User: The target is the bacterial transcriptional activator HxlR: MKCEKNQFNCPVEATLSLIGGKYKPLILWHLIDHPLHYMELQRLIPNATPKMLSQQLHDLENNGMIHREVIPEKPPKTVYSLTPFGQSIVPILDAMCQWGNNYLDGLDVQPPCCQSRK

The starting design is a 94-residue minibinder: GLSAEEEEELEAEYRMEEVKYNRRAFREDIRENKEELAAAEAALAEEESEEVEEEIEQLKDYIEMDSYTLEELKEDYKELKELYEELKRRRRQQ

Predicted complex (target, then binder):
Amino acid sequence: MKCEKNQFNCPVEATLSLIGGKYKPLILWHLIDHPLHYMELQRLIPNATPKMLSQQLHDLENNGMIHREVIPEKPPKTVYSLTPFGQSIVPILDAMCQWGNNYLDGLDVQPPCCQSRK
Amino acid sequence: GLSAEEEEELEAEYRMEEVKYNRRAFREDIRENKEELAAAEAALAEEESEEVEEEIEQLKDYIEMDSYTLEELKEDYKELKELYEELKRRRRQQ
């Protein structure tokens, strides 16, 4: 039975309950522009083990942030996409990327997967 | 350094290993979840529990989701293996 504790001491904690985790923001980030298959996500997040990536995909789906569609081909293909609720977090993801770009510019580092969306 | 053909062959091999690793992980996860499902079903048969019923439904969903991904990975591996073998044939014929 789920405890009815809305026991978030801070609204930031509520946000972290949905996107907290080692790779959840990265999963959401890569899904902004179009849906992706599992191996496409794995290749974009190569440091995630399959178990970690799969578990965080399950969590995001259970929380209503992403949707998994099974396309009935041979073999079936699974496709992940943002839900409307998941899309609503994009301004936060953009802010994280912008802050991170400024931080990395200060270190003179150019990450291969981070690019200006604008 | 490596020629463009040698780099392409190594990239195909690397991608095969990535898919193989992911495929193995999904097989293991599905097996483990099926074991947990069987245990949860046995527990429910002995004592009613809404929490166990919810666990059963979650495990069934995880198994179904992962099974579709596993089938996709099997096909990905097959395609990469065909590419890799073709690249090897081209290199050896030079």
């Amino acid at each position: 039975m789920k405890c009815e504790k809305n026991q978030f001491n801070c609204p930031v904690e509520a946000t972290l309950s949905l996107i907290g985790g080692k790779y959840k923001p990265l999963i959401l980030w890569h899904l902004i522009d179009h849906p992706l298959h599992y191996m496409e996500l794995q290749r974009l997040i190569p440091n995630a083990t399959p178990k970690m990536l799969s578990q965080q995909l399950h969590d995001l789906e259970n929380n209503g942030m992403i949707h998994r569609e099974v396309i009935p081909e041979k073999p079936p293909k699974t496709v992940y996409s943002l839900t409307p609720f998941g899309q609503s977090i994009v301004p936060i993801l953009d802010a994280m990327c912008q802050w991170g770009n400024n931080y990395l510019d200060g270190l003179d580092v150019q990450p291969p997967c981070c690019q200006s969306r604008k | 350094g490596l020629s463009a053909e040698e780099e392409e062959e190594l990239e195909a091999e690397y991608r095969m290993e990535e898919v193989k690793y992911n495929r193995r992980a999904f097989r293991e996860d599905i097996r483990e979840n099926k074991e947990e499902l069987a245990a949860a079903e046995a527990a429910l048969a002995e004592e009613e529990s809404e929490e166990v019923e919810e666990e059963i439904e979650q495990l069934k969903d995880y198994i179904e989701m992962d099974s579709y991904t596993l089938e996709e990975l099997k096909e990905d591996y097959k395609e990469l293996k065909e590419l890799y073998e073709e690249l090897k044939r081209r290199r050896r014929q030079q």

Where does it sit?

Expert: Two binder helices lie across the target. Helix 1 meets target Y38, M39, Q42, R43 and P50, while helix 2 runs from target H58 and N62, past R68, V70 and T78 on the strands, to the P75 and P76 loop. All structures and shifts in binding described here come from computation, with no measurement to confirm them.

User: What does E72I, in helix 2, do in the first round?

Expert: Predicted binding is far weaker. Binder E72 rests against target K77 and hydrogen-bonds to T78, including its backbone. With isoleucine, the binder cannot be placed reliably, plausibly because a hydrocarbon side chain cannot make those bonds. The starting sequence remains the working design.

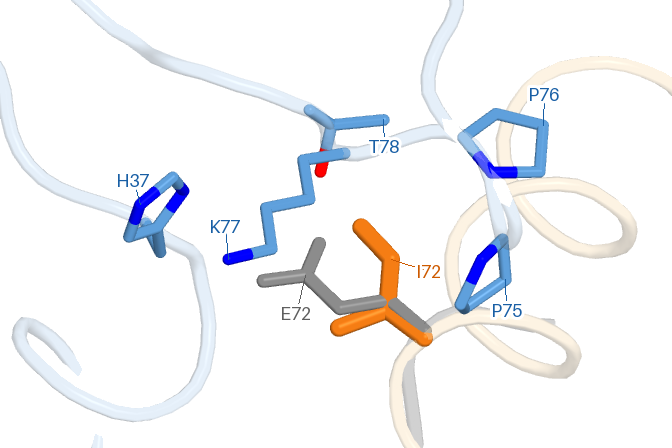
E72I is shown with the old side chain gray, the new one orange, and target H37, P75, P76, K77 and T78 blue. The close-ups each come from a single predicted structure, whose polar contacts are dashed; some don't hold up in repeat predictions, and the text doesn't count them.

User: What about D66N, on the same helix?

Expert: Predicted affinity is much lower. Binder D66 hydrogen-bonds to target H58, and the variant has no dependable binding mode. Asparagine is similar in size and can also hydrogen-bond, so the lost charge may matter.

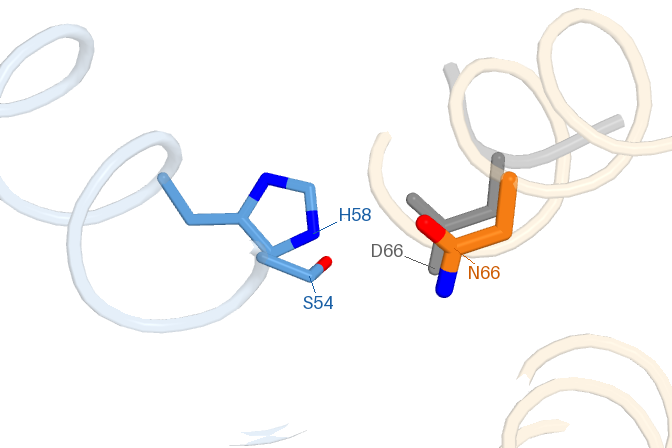
D66N is shown beside target S54 and H58.

User: And E72A?

Expert: Predicted binding is weaker, and the binder's placement becomes uncertain. Alanine removes the carboxylate without adding bulk, which suggests that losing the bonds to target T78 is costly in itself.

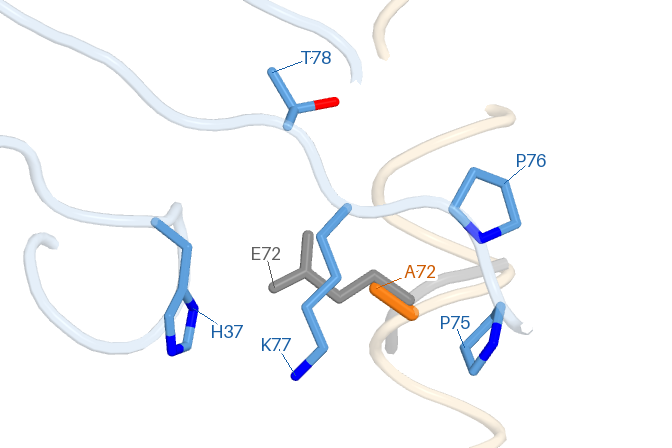
E72A appears with target H37, P75, P76, K77 and T78.

User: How does F26M/E72Q/E75A fare?

Expert: It has lower predicted affinity. Binder F26 lies against target Y38, binder E72 holds target T78, and binder E75 touches target P75. The variant docks differently, and none of the replacements keeps a consistent contact. Their individual effects cannot be separated.

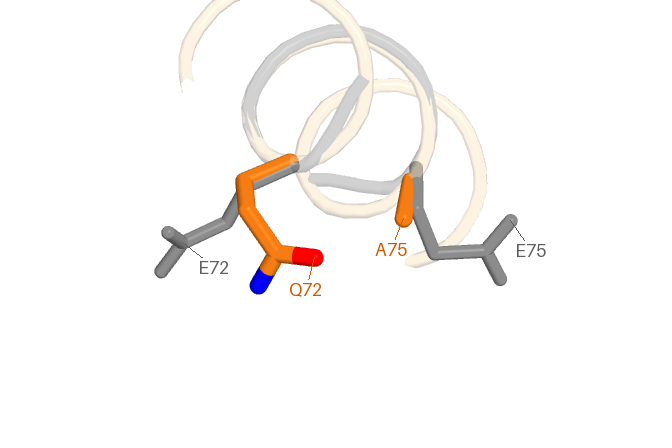
E72Q and E75A are shown with no target residue near enough to draw.

User: What happens with V19M, in helix 1?

Expert: Predicted binding weakens. Binder V19 sits against target M39, but methionine finds no lasting partner. The binder shifts, losing its N22 packing against target Y38 and its D66 bond to target H58. The longer side chain may not fit here.

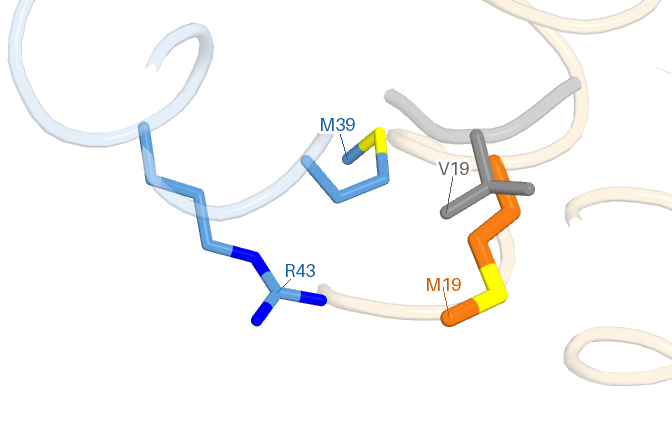
V19M is shown near target M39 and R43.

User: And F26Y, further along that helix?

Expert: Predicted affinity is far lower. The phenylalanine packs against target Y38, whereas tyrosine leaves no trustworthy model of the complex. The only addition is a hydroxyl, which may lack room or a hydrogen-bond partner.

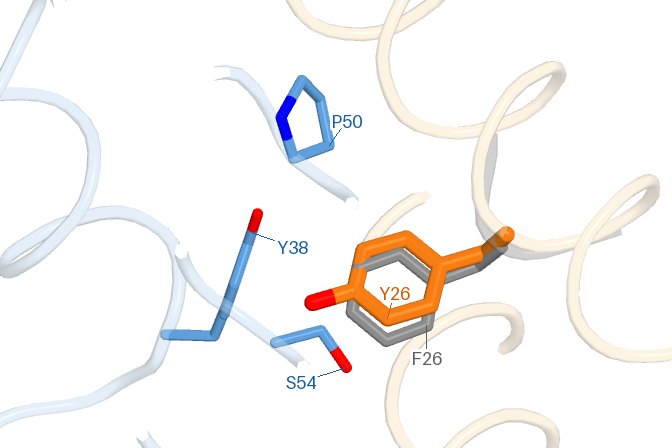
F26Y appears with target Y38, P50 and S54.

User: What does E18A/F26L/E72I give?

Expert: Much weaker predicted binding. It removes binder E18's salt bridge to target R43, the aromatic ring against target Y38 and the bonds to target T78, and no convincing placement emerges. E72I is very damaging alone, so this says little about the other two mutations.

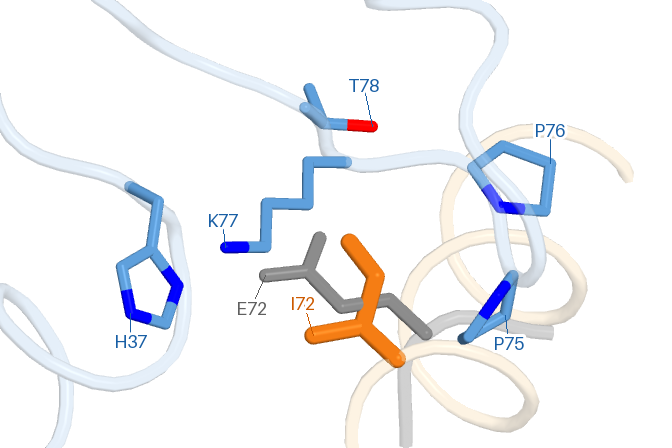
E72I is shown among target H37, P75, P76, K77 and T78.

User: What about D76G, in helix 2?

Expert: Predicted affinity is lower. Binder D76 only grazes target M39, and glycine makes no regular contact, yet binder V19 also loses its packing against that methionine. The direct contact explains little; glycine may loosen the helix.

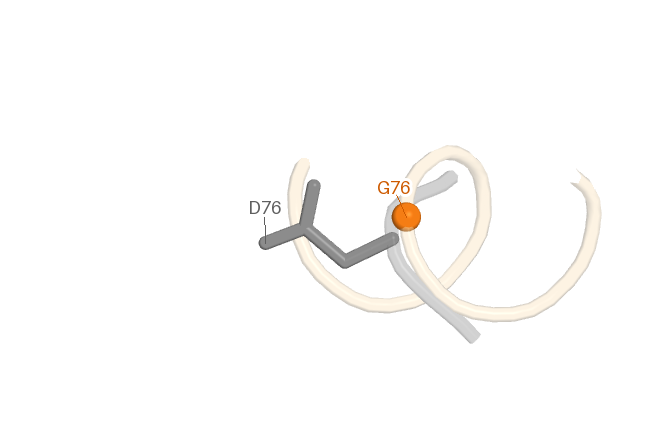
D76G is shown with no target residue within drawing distance.

User: And Y68D, also in helix 2?

Expert: Predicted binding is stronger, and this becomes the working design. Binder Y68 lies over target V70 and P76. Aspartate keeps the V70 contact and adds a salt bridge to target R68. Elsewhere, binder F26, Y62 and M65 gain packing against target P50, Q55 and L57, respectively, so both charge pairing and better seating may help. Binder D66 loses its bond to target H58, suggesting that particular bond is dispensable.

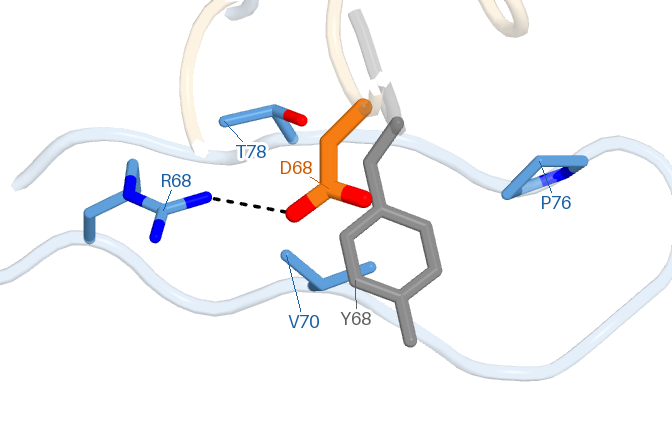
Y68D appears with target R68, V70, P76 and T78.

User: What does D66P do on that background?

Expert: It makes predicted affinity far lower. Binder D66 now hydrogen-bonds to target S54, and with proline the docking is unresolved. Proline cannot make that bond and lacks the backbone NH a helix relies on, so it may also distort helix 2.

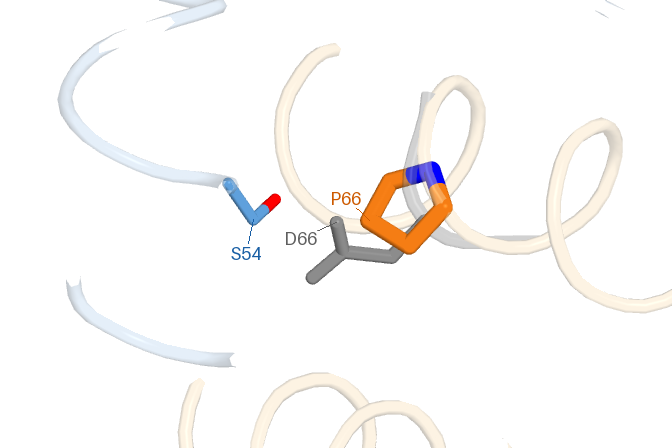
D66P is shown next to target S54.

User: How about E11Q/R15Y/D76Q?

Expert: Predicted binding is essentially unchanged, so the mutations are not kept. Binder E11 and D76 give up salt bridges to target R43 and K77; the first glutamine has no stable partner and the second just brushes target M39. Meanwhile, binder Y15 packs against target R43 in place of a repelling positive charge, and binder E79 reaches target P75. Gains and losses may cancel.

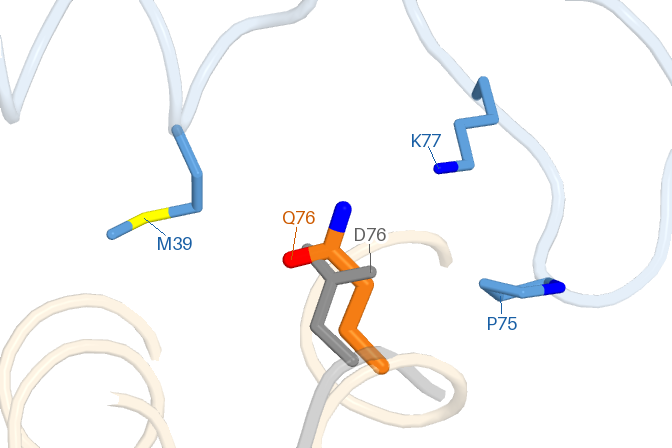
D76Q appears with target M39, P75 and K77.

User: And E18D/A25L/E75L?

Expert: Predicted affinity is much lower. The original residues contact target R43, P50 and P75, respectively, and the variant cannot be positioned with confidence. Aspartate may be too short for the salt bridge, or leucine too large for alanine's place against target P50, but this round isolates neither.

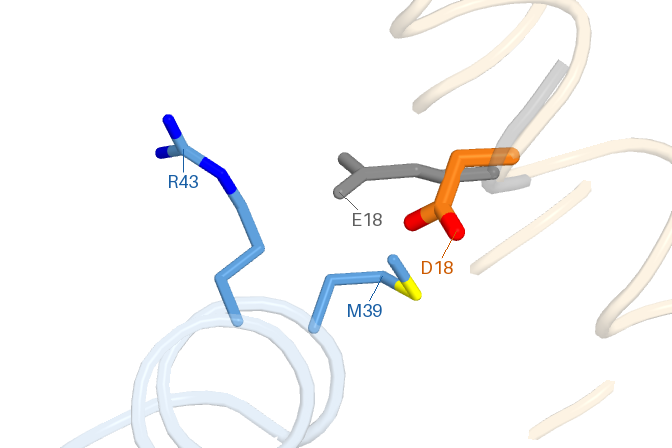
E18D is shown near target M39 and R43.

User: What does F26Y do now that Y68D is present?

Expert: Predicted binding is again far weaker. Binder F26 now nestles among target Y38, P50 and S54, and tyrosine still yields no reliable complex. The same result on two backgrounds suggests that this spot does not tolerate the hydroxyl.

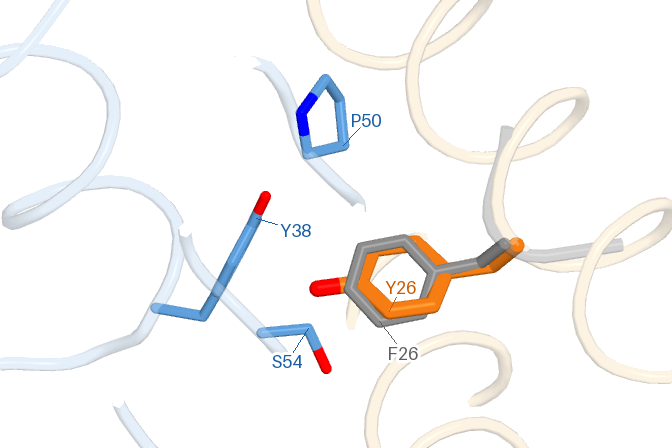
F26Y is shown among target Y38, P50 and S54.

User: What about D68V?

Expert: Predicted affinity is higher, and valine enters the working design. It gives up the salt bridge to target R68 but keeps the contact with target V70, while binder L73 gains packing against target Y38. The charge thus seems unnecessary. Both aspartate and valine improve on tyrosine, perhaps because a compact side chain fits best, with a nonpolar one better matched to target V70.

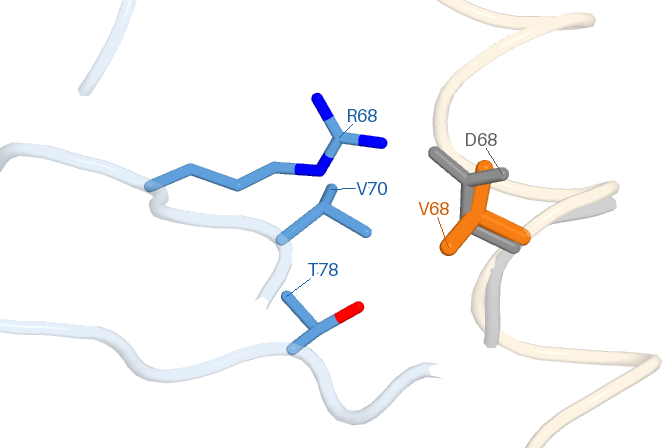
D68V appears with target R68, V70 and T78.

User: And Y62L, earlier in helix 2?

Expert: Predicted binding is stronger, so it is carried forward. Binder Y62 touches target S54, Q55 and H58 and hydrogen-bonds to Q55, whereas leucine keeps only the H58 packing. These contacts do not explain the gain, though leucine's preference for helices could contribute.

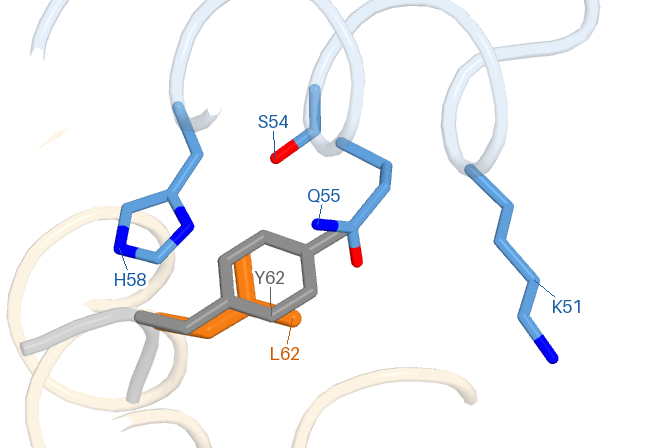
Y62L is shown with target K51, S54, Q55 and H58.

User: How does R15L/D29I/E75G fare?

Expert: It gives higher predicted affinity, and all three mutations join the working design. Binder L15 lies against target R43 without arginine's like charge. Binder I29 keeps aspartate's contact with target K51 and adds P50, while binder G75 hardly reaches target P75.

Elsewhere, binder E72 gains packing against target T78 and binder E79 forms a salt bridge with target K77, while binder N22 and D61 lose contact with target P50 and H58, respectively. Less repulsion and more nonpolar packing are plausible causes, but no single mutation can take the credit.

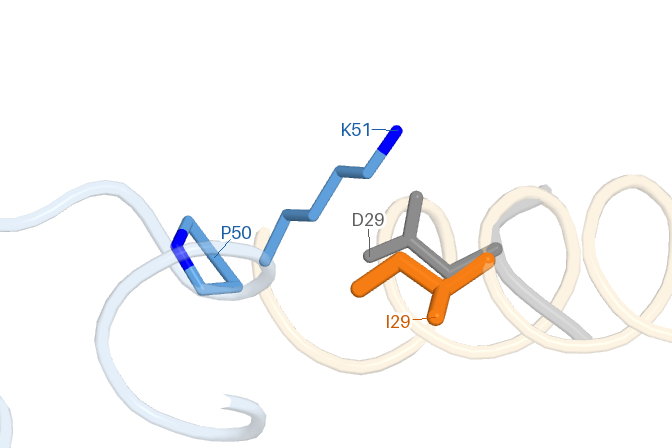
D29I appears beside target P50 and K51.

User: What happens with M65Q/E72R/E79G?

Expert: Predicted binding is far weaker. Binder M65 packs against target S54, H58 and R68, while the two glutamates engage the target's K77 and T78 stretch. The variant sits differently: its Q65 bonds to the backbone of target R43, its R72 bonds to the backbone of target P46, N47 and A48, and its G79 has no steady partner. Removing two negative charges and adding a positive one near target K77 may disfavor the original arrangement.

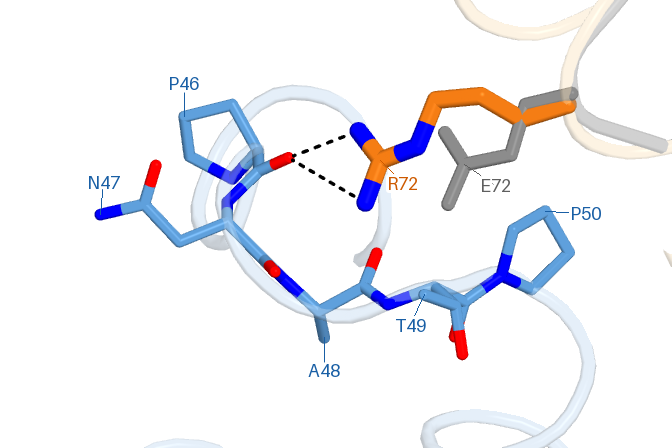
E72R is shown with target P46, N47, A48, T49 and P50.

User: And E51V?

Expert: Predicted affinity stays about level, and the working design keeps glutamate. Neither side chain at this helix 2 position makes a persistent target contact, which probably explains the indifference.

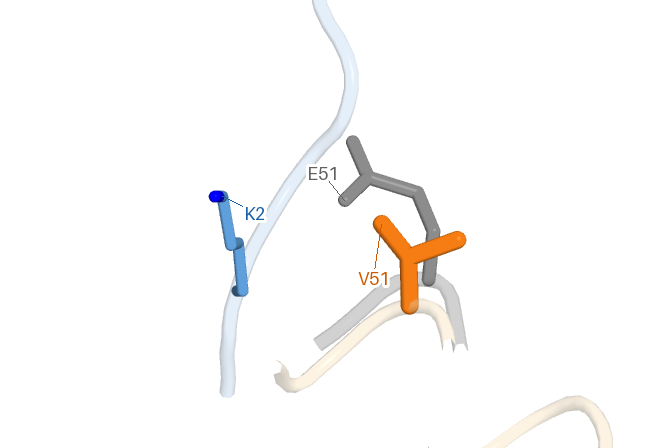
E51V is shown with target K2.

User: What about E72L?

Expert: Predicted binding is weaker. Leucine packs against target P76, K77 and T78 but cannot make glutamate's hydrogen bonds. Binder D61 and E79 gain packing against target H58 and P75, yet binder E11 and L15 let go of target R43, and binder V68 leaves target V70. Packing appears to be a poor substitute for the polar anchor.

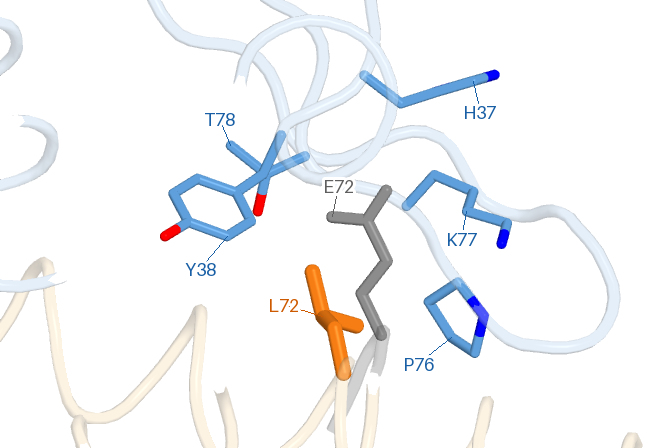
E72L appears with target H37, Y38, P76, K77 and T78.

User: Which design is best overall?

Expert: The working design carrying R15L/D29I/Y62L/Y68V/E75G, with far higher predicted affinity than the start and a confidently modelled interface.

Its sequence is: GLSAEEEEELEAEYLMEEVKYNRRAFREIIRENKEELAAAEAALAEEESEEVEEEIEQLKDLIEMDSVTLEELKGDYKELKELYEELKRRRRQQ

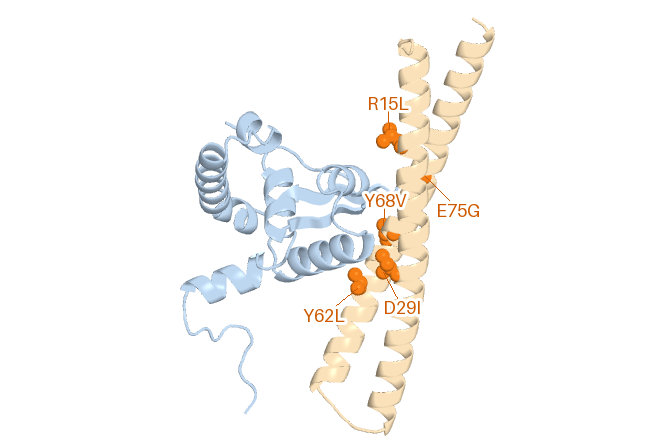
The whole final complex shows the target in pale blue and the binder in pale orange, with side chains that differ from the start as orange spheres.

User: What does this target want from a binder?

Expert: The predictions favor glutamate at binder position 72 to hydrogen-bond with target T78, phenylalanine at 26 against target Y38 and P50, and aspartate at 66 near target S54. Valine suits binder position 19 against target M39, a compact side chain suits 68 against target V70, and leucine is preferred to tyrosine at 62 beside target H58.

Around these, the best model pairs binder acids with target bases: E11 and E18 with R43, E32 with K51, and D76 and E79 with K77. Nonpolar residues at binder positions 15 and 29 also look suitable, although that evidence comes from combined mutations.

In the binder, the predictions argue against replacing E72 or D66, adding a hydroxyl to F26, lengthening V19 to methionine, or putting glycine at 76. They seem to reward fit over sheer extent of contact, since positions 62 and 68 both improve while giving up polar interactions.